The starting design is a 125-residue nanobody that lies against a largely helical face of its target, a Spo0A C-terminal domain-containing protein from Bacillota. All three binding loops (CDR1, CDR2 and CDR3) take part, along with some of the framework. Every structure and binding outcome here comes from computational prediction, not measurement.

Target sequence: MNTVESLPFSLGIRTNYKGYYYLVDALTLIMEDENRLLSIGTELFPAIALKYQTDVRCIERNIRTVIKVCWESTACQKLQSISPYPLESPPTVGEFLDILFWHLVREKGTKKQKKRASGVKI

Starting binder sequence: QVQLVESGGGVVQPGRSLRLSCAASGSLSGLYRMGWYRQAPGKQRELVASILIIGGYTNYADSVKGRFTISRDNSKNTMYLQMNSLKPEDTAVYYCYAWFKIGYDSDYFNATAYWGQGTQVTVSS

Folding the sequences together gives this model.
Amino acid sequence: MNTVESLPFSLGIRTNYKGYYYLVDALTLIMEDENRLLSIGTELFPAIALKYQTDVRCIERNIRTVIKVCWESTACQKLQSISPYPLESPPTVGEFLDILFWHLVREKGTKKQKKRASGVKI
Amino acid sequence: QVQLVESGGGVVQPGRSLRLSCAASGSLSGLYRMGWYRQAPGKQRELVASILIIGGYTNYADSVKGRFTISRDNSKNTMYLQMNSLKPEDTAVYYCYAWFKIGYDSDYFNATAYWGQGTQVTVSS
Repeated sequence: MNTVESLPFSLGIRTNYKGYYYLVDALTLIMEDENRLLSIGTELFPAIALKYQTDVRCIERNIRTVIKVCWESTACQKLQSISPYPLESPPTVGEFLDILFWHLVREKGTKKQKKRASGVKI
Repeated sequence: QVQLVESGGGVVQPGRSLRLSCAASGSLSGLYRMGWYRQAPGKQRELVASILIIGGYTNYADSVKGRFTISRDNSKNTMYLQMNSLKPEDTAVYYCYAWFKIGYDSDYFNATAYWGQGTQVTVSS
């Protein structure tokens, strides 16, 4: 399981939520091109909605549900700790995706350093 | 209302260095993120590097990580891309971009992007 697939679990978001799958797909696409954060409603979510044969409103609703789940649980502490900026209220869909994006970027850098160090040993 | 001016492009030999600059001017309230994309002939535009204004977090394409460094001088509203160990594959037009956060009530990332005109970098013998 890659970091994108595992991050939502650490935030209390499980595979019984449709929002889990939508979130993983959204983060995967944003990791390919961070500018997709500027076109969530016009490009990012429509692409995901097409994949799941649903509409953008459904994608939004299910992601908002998992944000609320995270915010109202003990996993909120994890979300606060990974955010590059303080959160005084539940993040918007865009803010949530952005927060998780930067955490994934940081984790990717750390994971690459660990692999390089491990690979030196014969 | 926002202008981004790139400079520092040119023609260099493989293994050499260049430093790109992006000066931002105009109404800079709400500046959130800056970065560099590049586009080579016949290829899709790709992210090179980005920097989050609050916190200074950086993101790099795998192809440039360890060779390129993005940095920012807040006092001059200028972003830099230090490009070391240049390769022929780095040949492209390099575009500066900046994101400005506009609103507070959107479920989406309510932001506008501005792009520079681009600066050519050519790495060849």

Residues are numbered sequentially along each chain, not by an antibody scheme. Several binder side chains gather around target Glu34, CDR2 covers target Trp102, and CDR3 reaches across to target Glu60 and Arg64. Each round swaps binder residues in the best design so far, called the reference, and is judged against it.

Ser50, in CDR2, hydrogen-bonds to target Glu34. What happens to binding if we go with Ser50His? It is predicted to get much weaker, and the binder has no dependable placement. The larger ring may be hard to accommodate in this particular design.

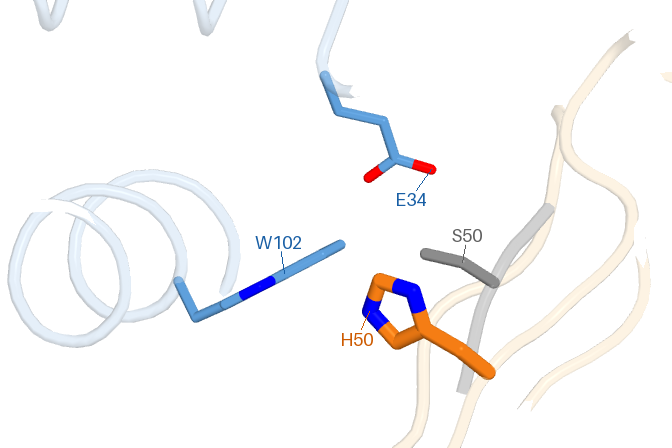
Ser50His near target Glu34 and Trp102, with the old side chain gray, the new one orange and target residues blue. These views use one predicted model apiece and draw its polar contacts as dashes; the discussion ignores those that don't recur across predictions.

Asn59, also in CDR2, rests against target Trp102 and Val105. Would Asn59Leu be worth keeping? No, predicted binding declines sharply, and no clear pose emerges. Leucine looks suited to these hydrophobic neighbours, so the loss suggests that asparagine's polarity or shape matters.

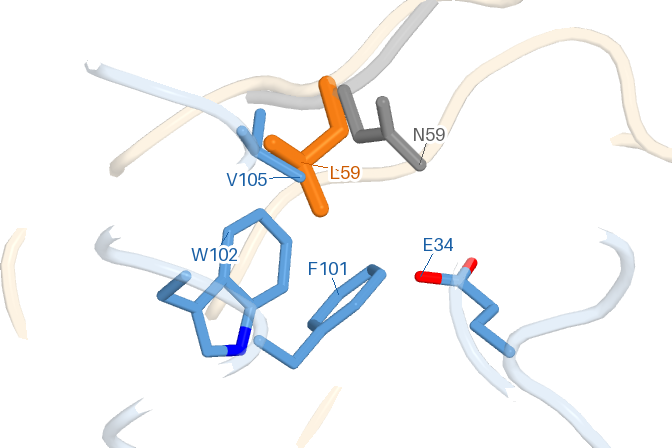
Asn59Leu overlaid on the reference pose, near target Phe101, Trp102 and Val105.

In CDR3, Lys101 forms a salt bridge with target Glu95. How does Lys101Pro alter recognition of the target? Modelled recognition worsens, and the pose becomes uncertain. Proline removes the charge and restricts the backbone, either of which could be responsible.

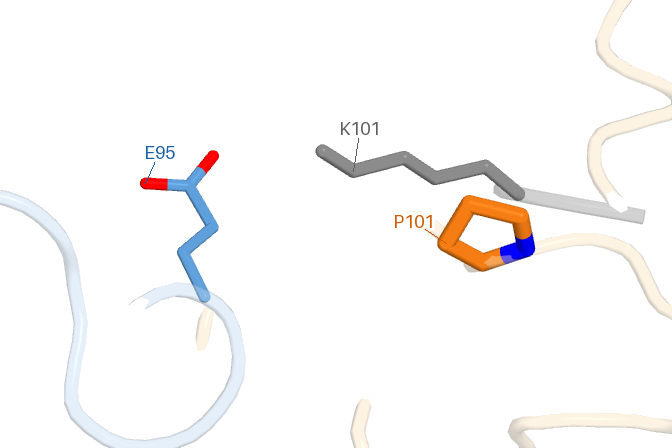
Lys101Pro overlaid on the reference pose, beside target Glu95.

Asp107, in CDR3, lies against target Arg64 in a salt bridge, while its backbone hydrogen-bonds to that of target Val93 and Gly94. Is the Asp107Glu variant predicted to bind more strongly? No, it appears comparable, so the reference stands. Glutamate keeps the packing and backbone bonds without the salt bridge, suggesting that this charge pair adds little.

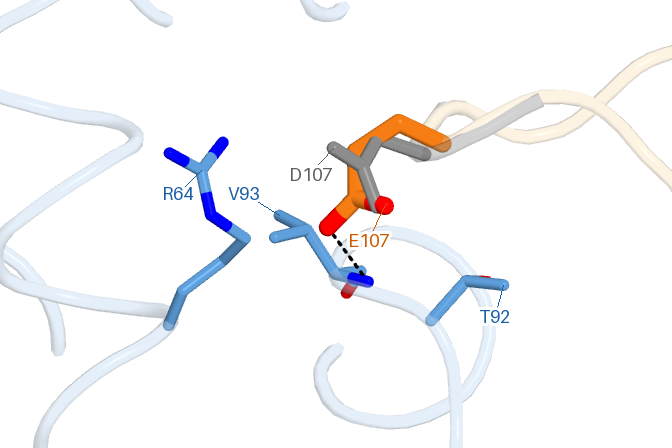
Asp107Glu with target Arg64, Thr92 and Val93.

Tyr97, at the base of CDR3, hydrogen-bonds to target Glu34. What happens with Tyr97Leu? Predicted binding gets far weaker, leaving no reliable pose. Leucine is shorter and has no hydroxyl, so it probably deprives the target's carboxylate of a partner.

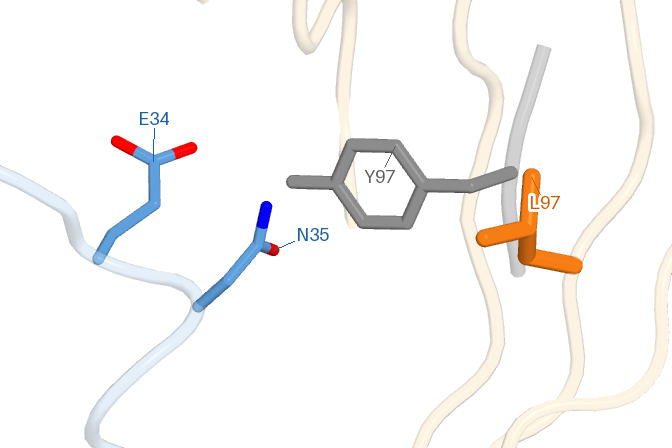
Tyr97Leu with target Glu34 and Asn35.

Nearby in CDR3, Trp99 spreads over target Glu34, Asn35, Leu37 and Leu38. If Trp99Tyr were adopted, would it earn its place? No, computed binding falls steeply, and the binder cannot be placed with confidence. Tyrosine is still aromatic, but may be too small to cover this patch.

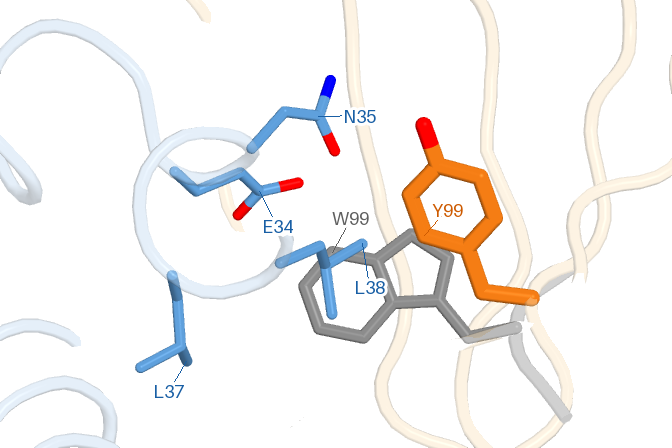
Trp99Tyr with target Glu34, Asn35, Leu37 and Leu38.

Arg33, in CDR1, forms salt bridges with target Glu34 and Asp98 and leans on Trp102. Binder Tyr57, in CDR2, touches target Pro84, Trp102 and Arg106, hydrogen-bonding to the last, and binder Tyr97 bonds to target Glu34. How do Arg33Trp, Tyr57Phe and Tyr97His together alter recognition? It is predicted to worsen greatly, with no trustworthy pose. Lost polar contacts are a plausible cause, though no single swap can be blamed.

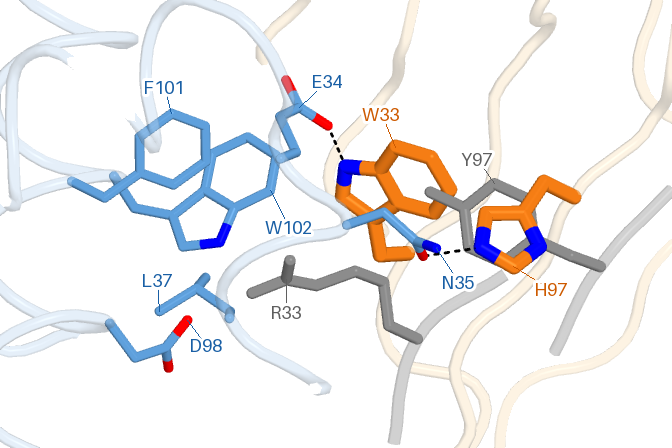
Arg33Trp and Tyr97His near target Glu34, Asp98 and Trp102.

Within CDR3, Tyr97 holds target Glu34, Ser106 grazes target Thr92, and Tyr108 nestles against target Ile40, Gly41, Phe45 and Glu60. Is a variant with Tyr97Met, Ser106His and Tyr108His predicted to bind more strongly? No, it appears to bind more weakly, and its placement is unclear. Giving up both tyrosines may cost bonding and packing, but the effects cannot be separated.

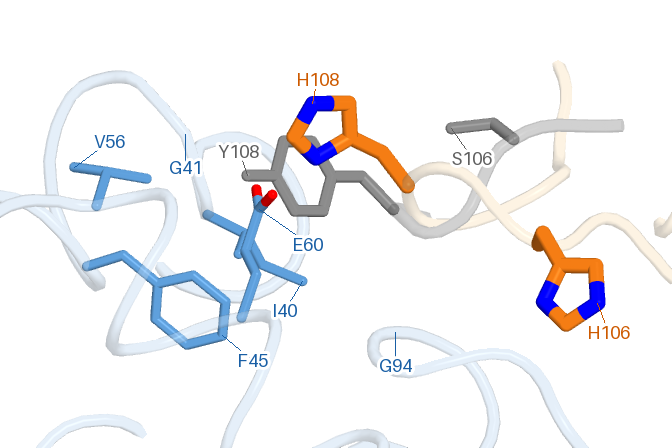
Tyr108His and Ser106His near target Ile40, Gly41, Phe45 and Glu60.

Binder Asn59 still sits on target Trp102 and Val105. What happens if we go with Asn59Lys? Predicted binding gets weaker, without a settled pose. Since both leucine and lysine fall short, the site may prefer a compact, neutral, polar side chain.

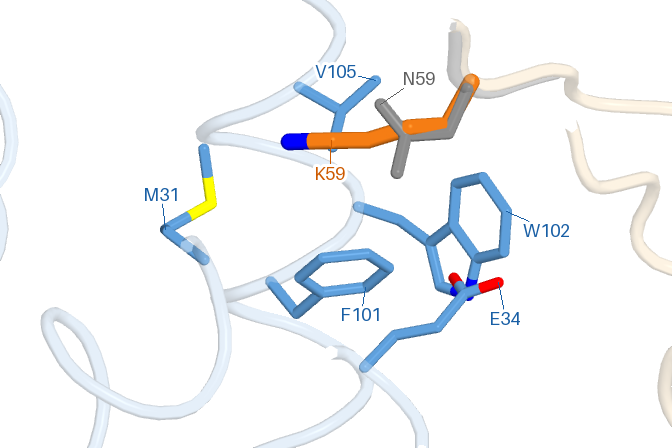
Asn59Lys overlaid on the reference pose, near target Glu34, Trp102 and Val105.

Tyr32, in CDR1, touches target Tyr85 and Asp98 and hydrogen-bonds to the latter. Would Tyr32Asn be worth keeping? Yes, predicted binding improves, and this variant becomes the reference. Asn32 makes no lasting contact with the target, but binder Asn59 gains a hydrogen bond to target Glu34. Removing the bulky ring may let the rest of the interface settle better, so a residue that makes contacts is not necessarily helping.

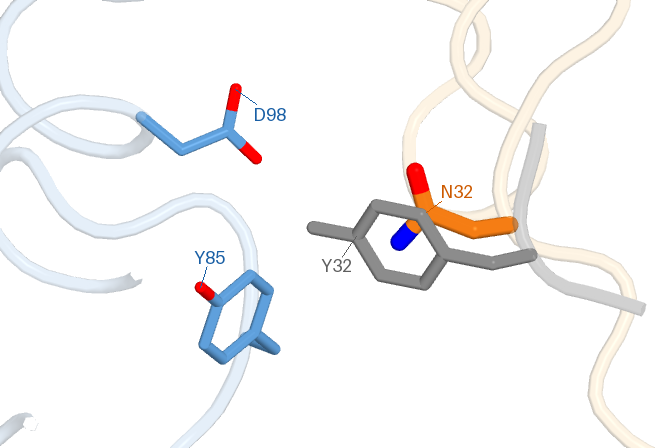
Tyr32Asn with target Tyr85 and Asp98.

In this reference, binder Ser50 bonds to target Glu34, Thr58 in CDR2 brushes target Trp102 and Val105, and binder Asp107 pairs with target Arg64. How do Ser50His, Thr58Glu and Asp107Tyr together alter recognition? Modelled recognition improves greatly, and all three join Tyr32Asn in the reference.

His50 keeps the bond to target Glu34 and adds packing against target Phe101 and Trp102. Tyr107 lies against target Arg64 in place of the salt bridge, while Glu58 only skims target Trp102. In the framework, binder Tyr37 now hydrogen-bonds to target Glu34 and Asn35, though it stops packing against the latter, and binder Asp62 gains a salt bridge to target Lys112. The links from binder Asn59 to target Glu34 and from binder Lys101 to target Glu95 disappear.

The added aromatic packing may explain the gain, but no one swap can take the credit. Ser50His alone is very damaging in the starting design, so its effect seems to depend on the changes around it.

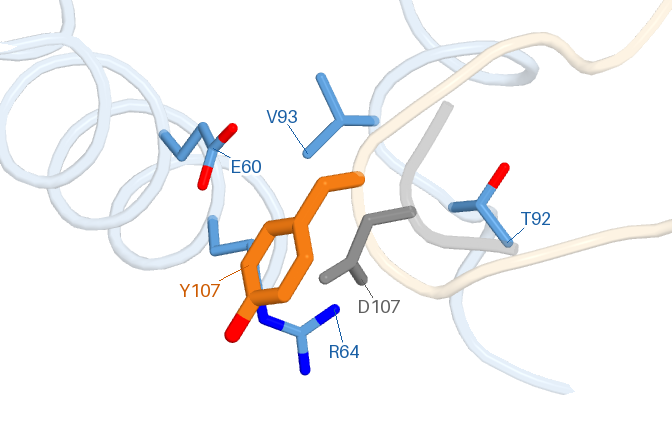
Asp107Tyr with target Glu60, Arg64, Thr92 and Val93.

Binder Arg33 still bridges target Glu34 and Asp98, Ile54 in CDR2 touches target Tyr85, and Tyr104 in CDR3 touches target Thr92. Are Arg33Ser, Ile54Met and Tyr104Ser together predicted to strengthen binding? No, it appears far weaker, with no dependable pose. The lost salt bridges are a natural suspect, although this round does not isolate them.

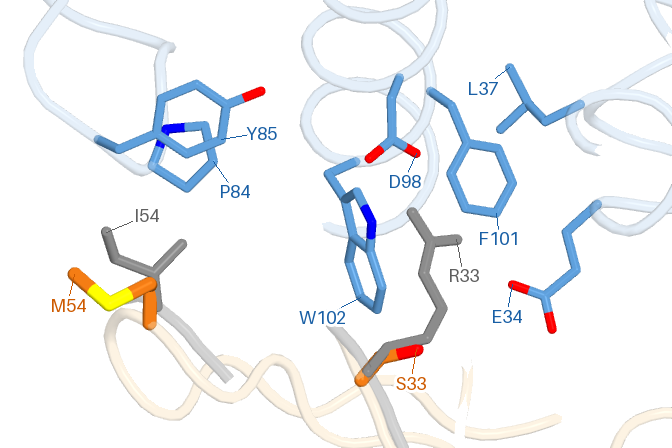
Arg33Ser and Ile54Met overlaid on the reference pose, near target Glu34, Tyr85, Asp98 and Trp102.

In CDR2, Leu52 rests on target Pro84 and Trp102, and Ile54 on target Tyr85, while Asp105 in CDR3 just reaches target Thr92. What happens with Leu52Gly, Ile54Gly and Asp105Ser? Predicted binding drops heavily, and the pose is unresolved. The glycines may strip away hydrophobic packing and loosen the loop, though the serine could contribute too.

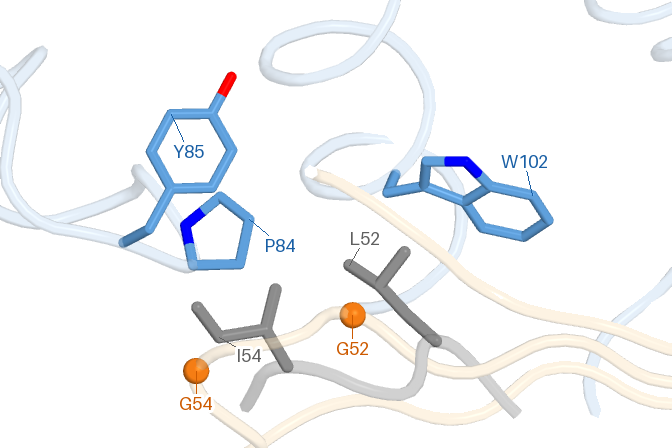
Leu52Gly and Ile54Gly with target Pro84, Tyr85 and Trp102.

Binder Tyr104 lies against target Thr92. Would Tyr104Asn be worth adopting? Not especially, as predicted binding barely changes, and the reference keeps its tyrosine. Asn104 has no persistent target contact, which suggests that this packing is dispensable.

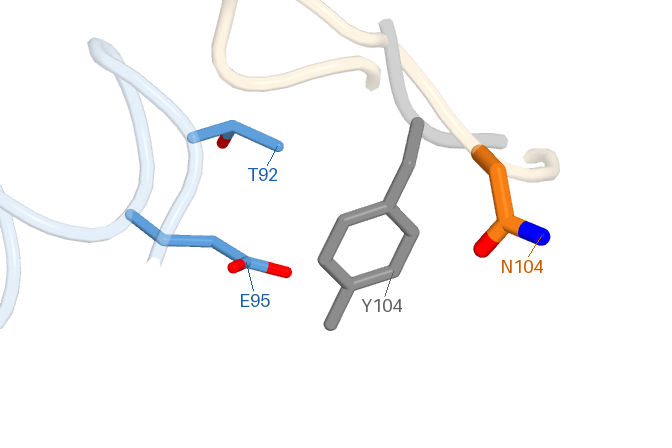
Tyr104Asn with target Thr92 and Glu95.

Binder Tyr108 sits among target Ile40, Gly41, Phe45 and Glu60, and in this reference also hydrogen-bonds to that glutamate. How does Tyr108Leu alter recognition? It is predicted to worsen severely. Leu108 merely grazes target Gly41, and binder Tyr107 loses its packing against target Arg64. The site seems to need tyrosine's reach, ring or hydroxyl, which may also steady the neighbouring stretch of loop.

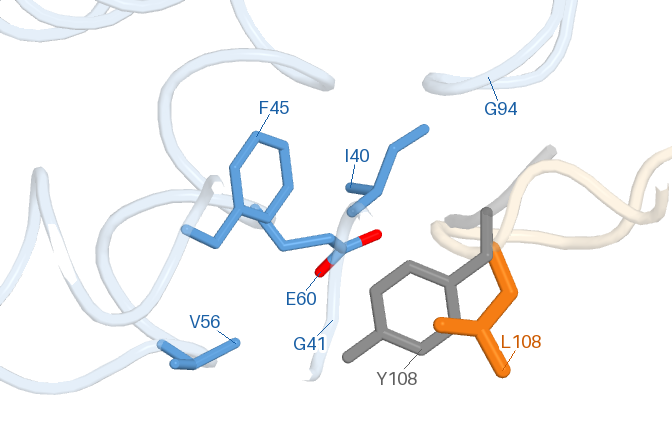
Tyr108Leu with target Ile40, Gly41, Phe45 and Glu60.

Binder Arg33 pairs with target Glu34 and Asp98 and lies along Trp102. Is Arg33Ser alone predicted to bind more strongly? No, it appears much weaker, with no reliable placement. This isolates the arginine's importance, probably because a short, neutral serine cannot span the two acids.

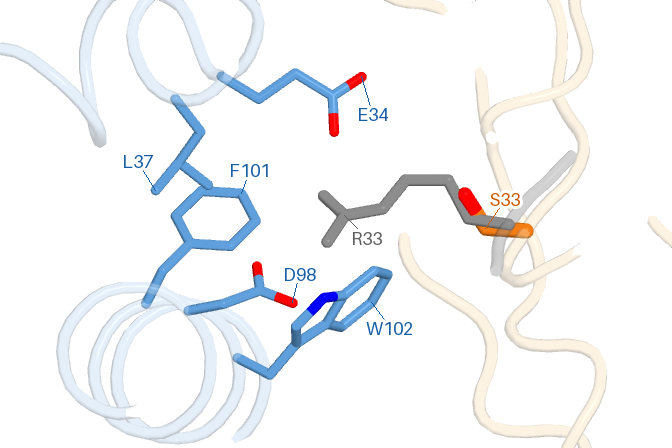
Arg33Ser overlaid on the reference pose, near target Glu34, Asp98 and Trp102.

While Arg33 holds those acids, binder Tyr57 meets target Pro84, Trp102 and Arg106, and binder Asn59 touches target Val105. What happens if we combine Arg33Ile, Tyr57Gln and Asn59Phe? Computed binding gets far weaker, and no clear pose remains. Losing the arginine could be enough, so little can be inferred about the other swaps.

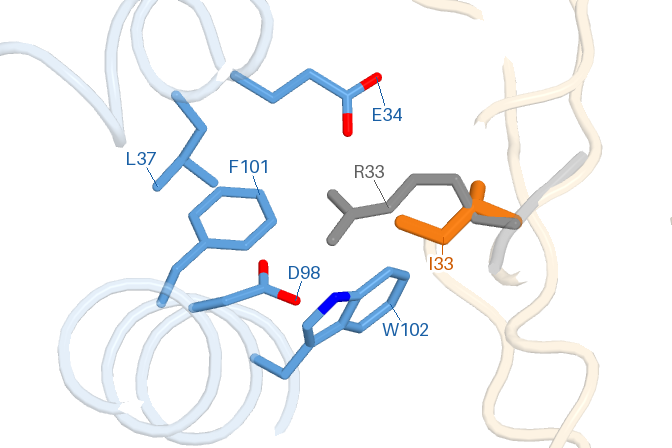
Arg33Ile overlaid on the reference pose, near target Glu34, Asp98 and Trp102.

In CDR3, Tyr97 both touches and bonds to target Glu34, Ser106 skims target Arg64, Thr92 and Val93, and Tyr107 leans on target Arg64. Would Tyr97Trp, Ser106Leu and Tyr107Leu be worth keeping together? No, predicted binding declines sharply. Trp97 touches target Glu34 without a hydrogen bond, and Leu106 remains peripheral. Leu107 shifts to target Glu60 and makes backbone bonds with target Val93 and Gly94. Binder Tyr37 and Tyr57 lose their bonds to target Glu34 and Arg106, respectively. The thinner network around Glu34 may explain the decline, though the swaps are not tested separately.

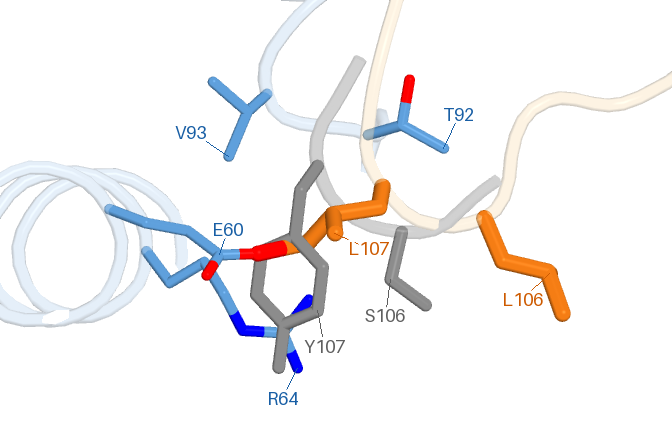
Tyr107Leu and Ser106Leu with target Glu60, Arg64, Thr92 and Val93.

The best design overall carries Tyr32Asn, Ser50His, Thr58Glu and Asp107Tyr. It is predicted to bind far better than the start, with a confidently modelled interface.

Final binder sequence: QVQLVESGGGVVQPGRSLRLSCAASGSLSGLNRMGWYRQAPGKQRELVAHILIIGGYENYADSVKGRFTISRDNSKNTMYLQMNSLKPEDTAVYYCYAWFKIGYDSYYFNATAYWGQGTQVTVSS

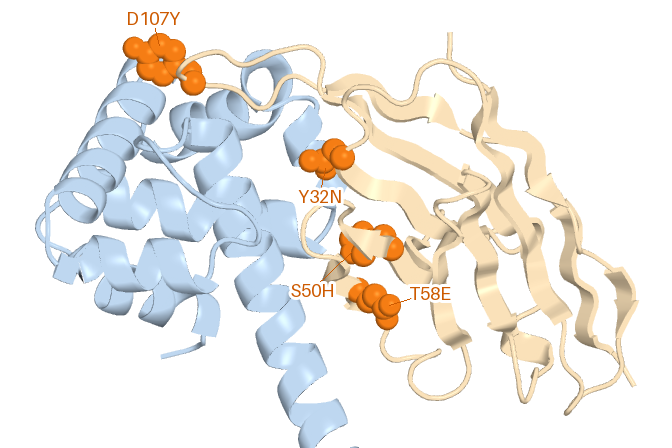
The whole final complex, with the target pale blue, the binder pale orange and side chains that differ from the start as orange spheres.

The predictions favor a binder that surrounds target Glu34 with polar partners. That means arginine at binder position 33, also reaching target Asp98, and hydrogen-bonding tyrosines at 97 and, in the modelled structure, 37. They also favor large aromatics in CDR3, with Trp99 over target Leu37 and Leu38, and Tyr108 against target Phe45 and Glu60. Around target Pro84, Tyr85 and Trp102, the preferred binder keeps hydrophobic Leu52 and Ile54 and aromatic Tyr57, although these are only tested in groups, along with a compact, polar Asn59.

There is more freedom at binder positions 104 and 107. A smaller asparagine is favored at 32, and histidine at 50 is favored in the company of Asn32, Glu58 and Tyr107. The predictions argue against removing Arg33, shrinking the aromatics at 97, 99 or 108, placing leucine or lysine at 59 or proline at 101, and the combination that strips CDR2's hydrophobic side chains down to glycine.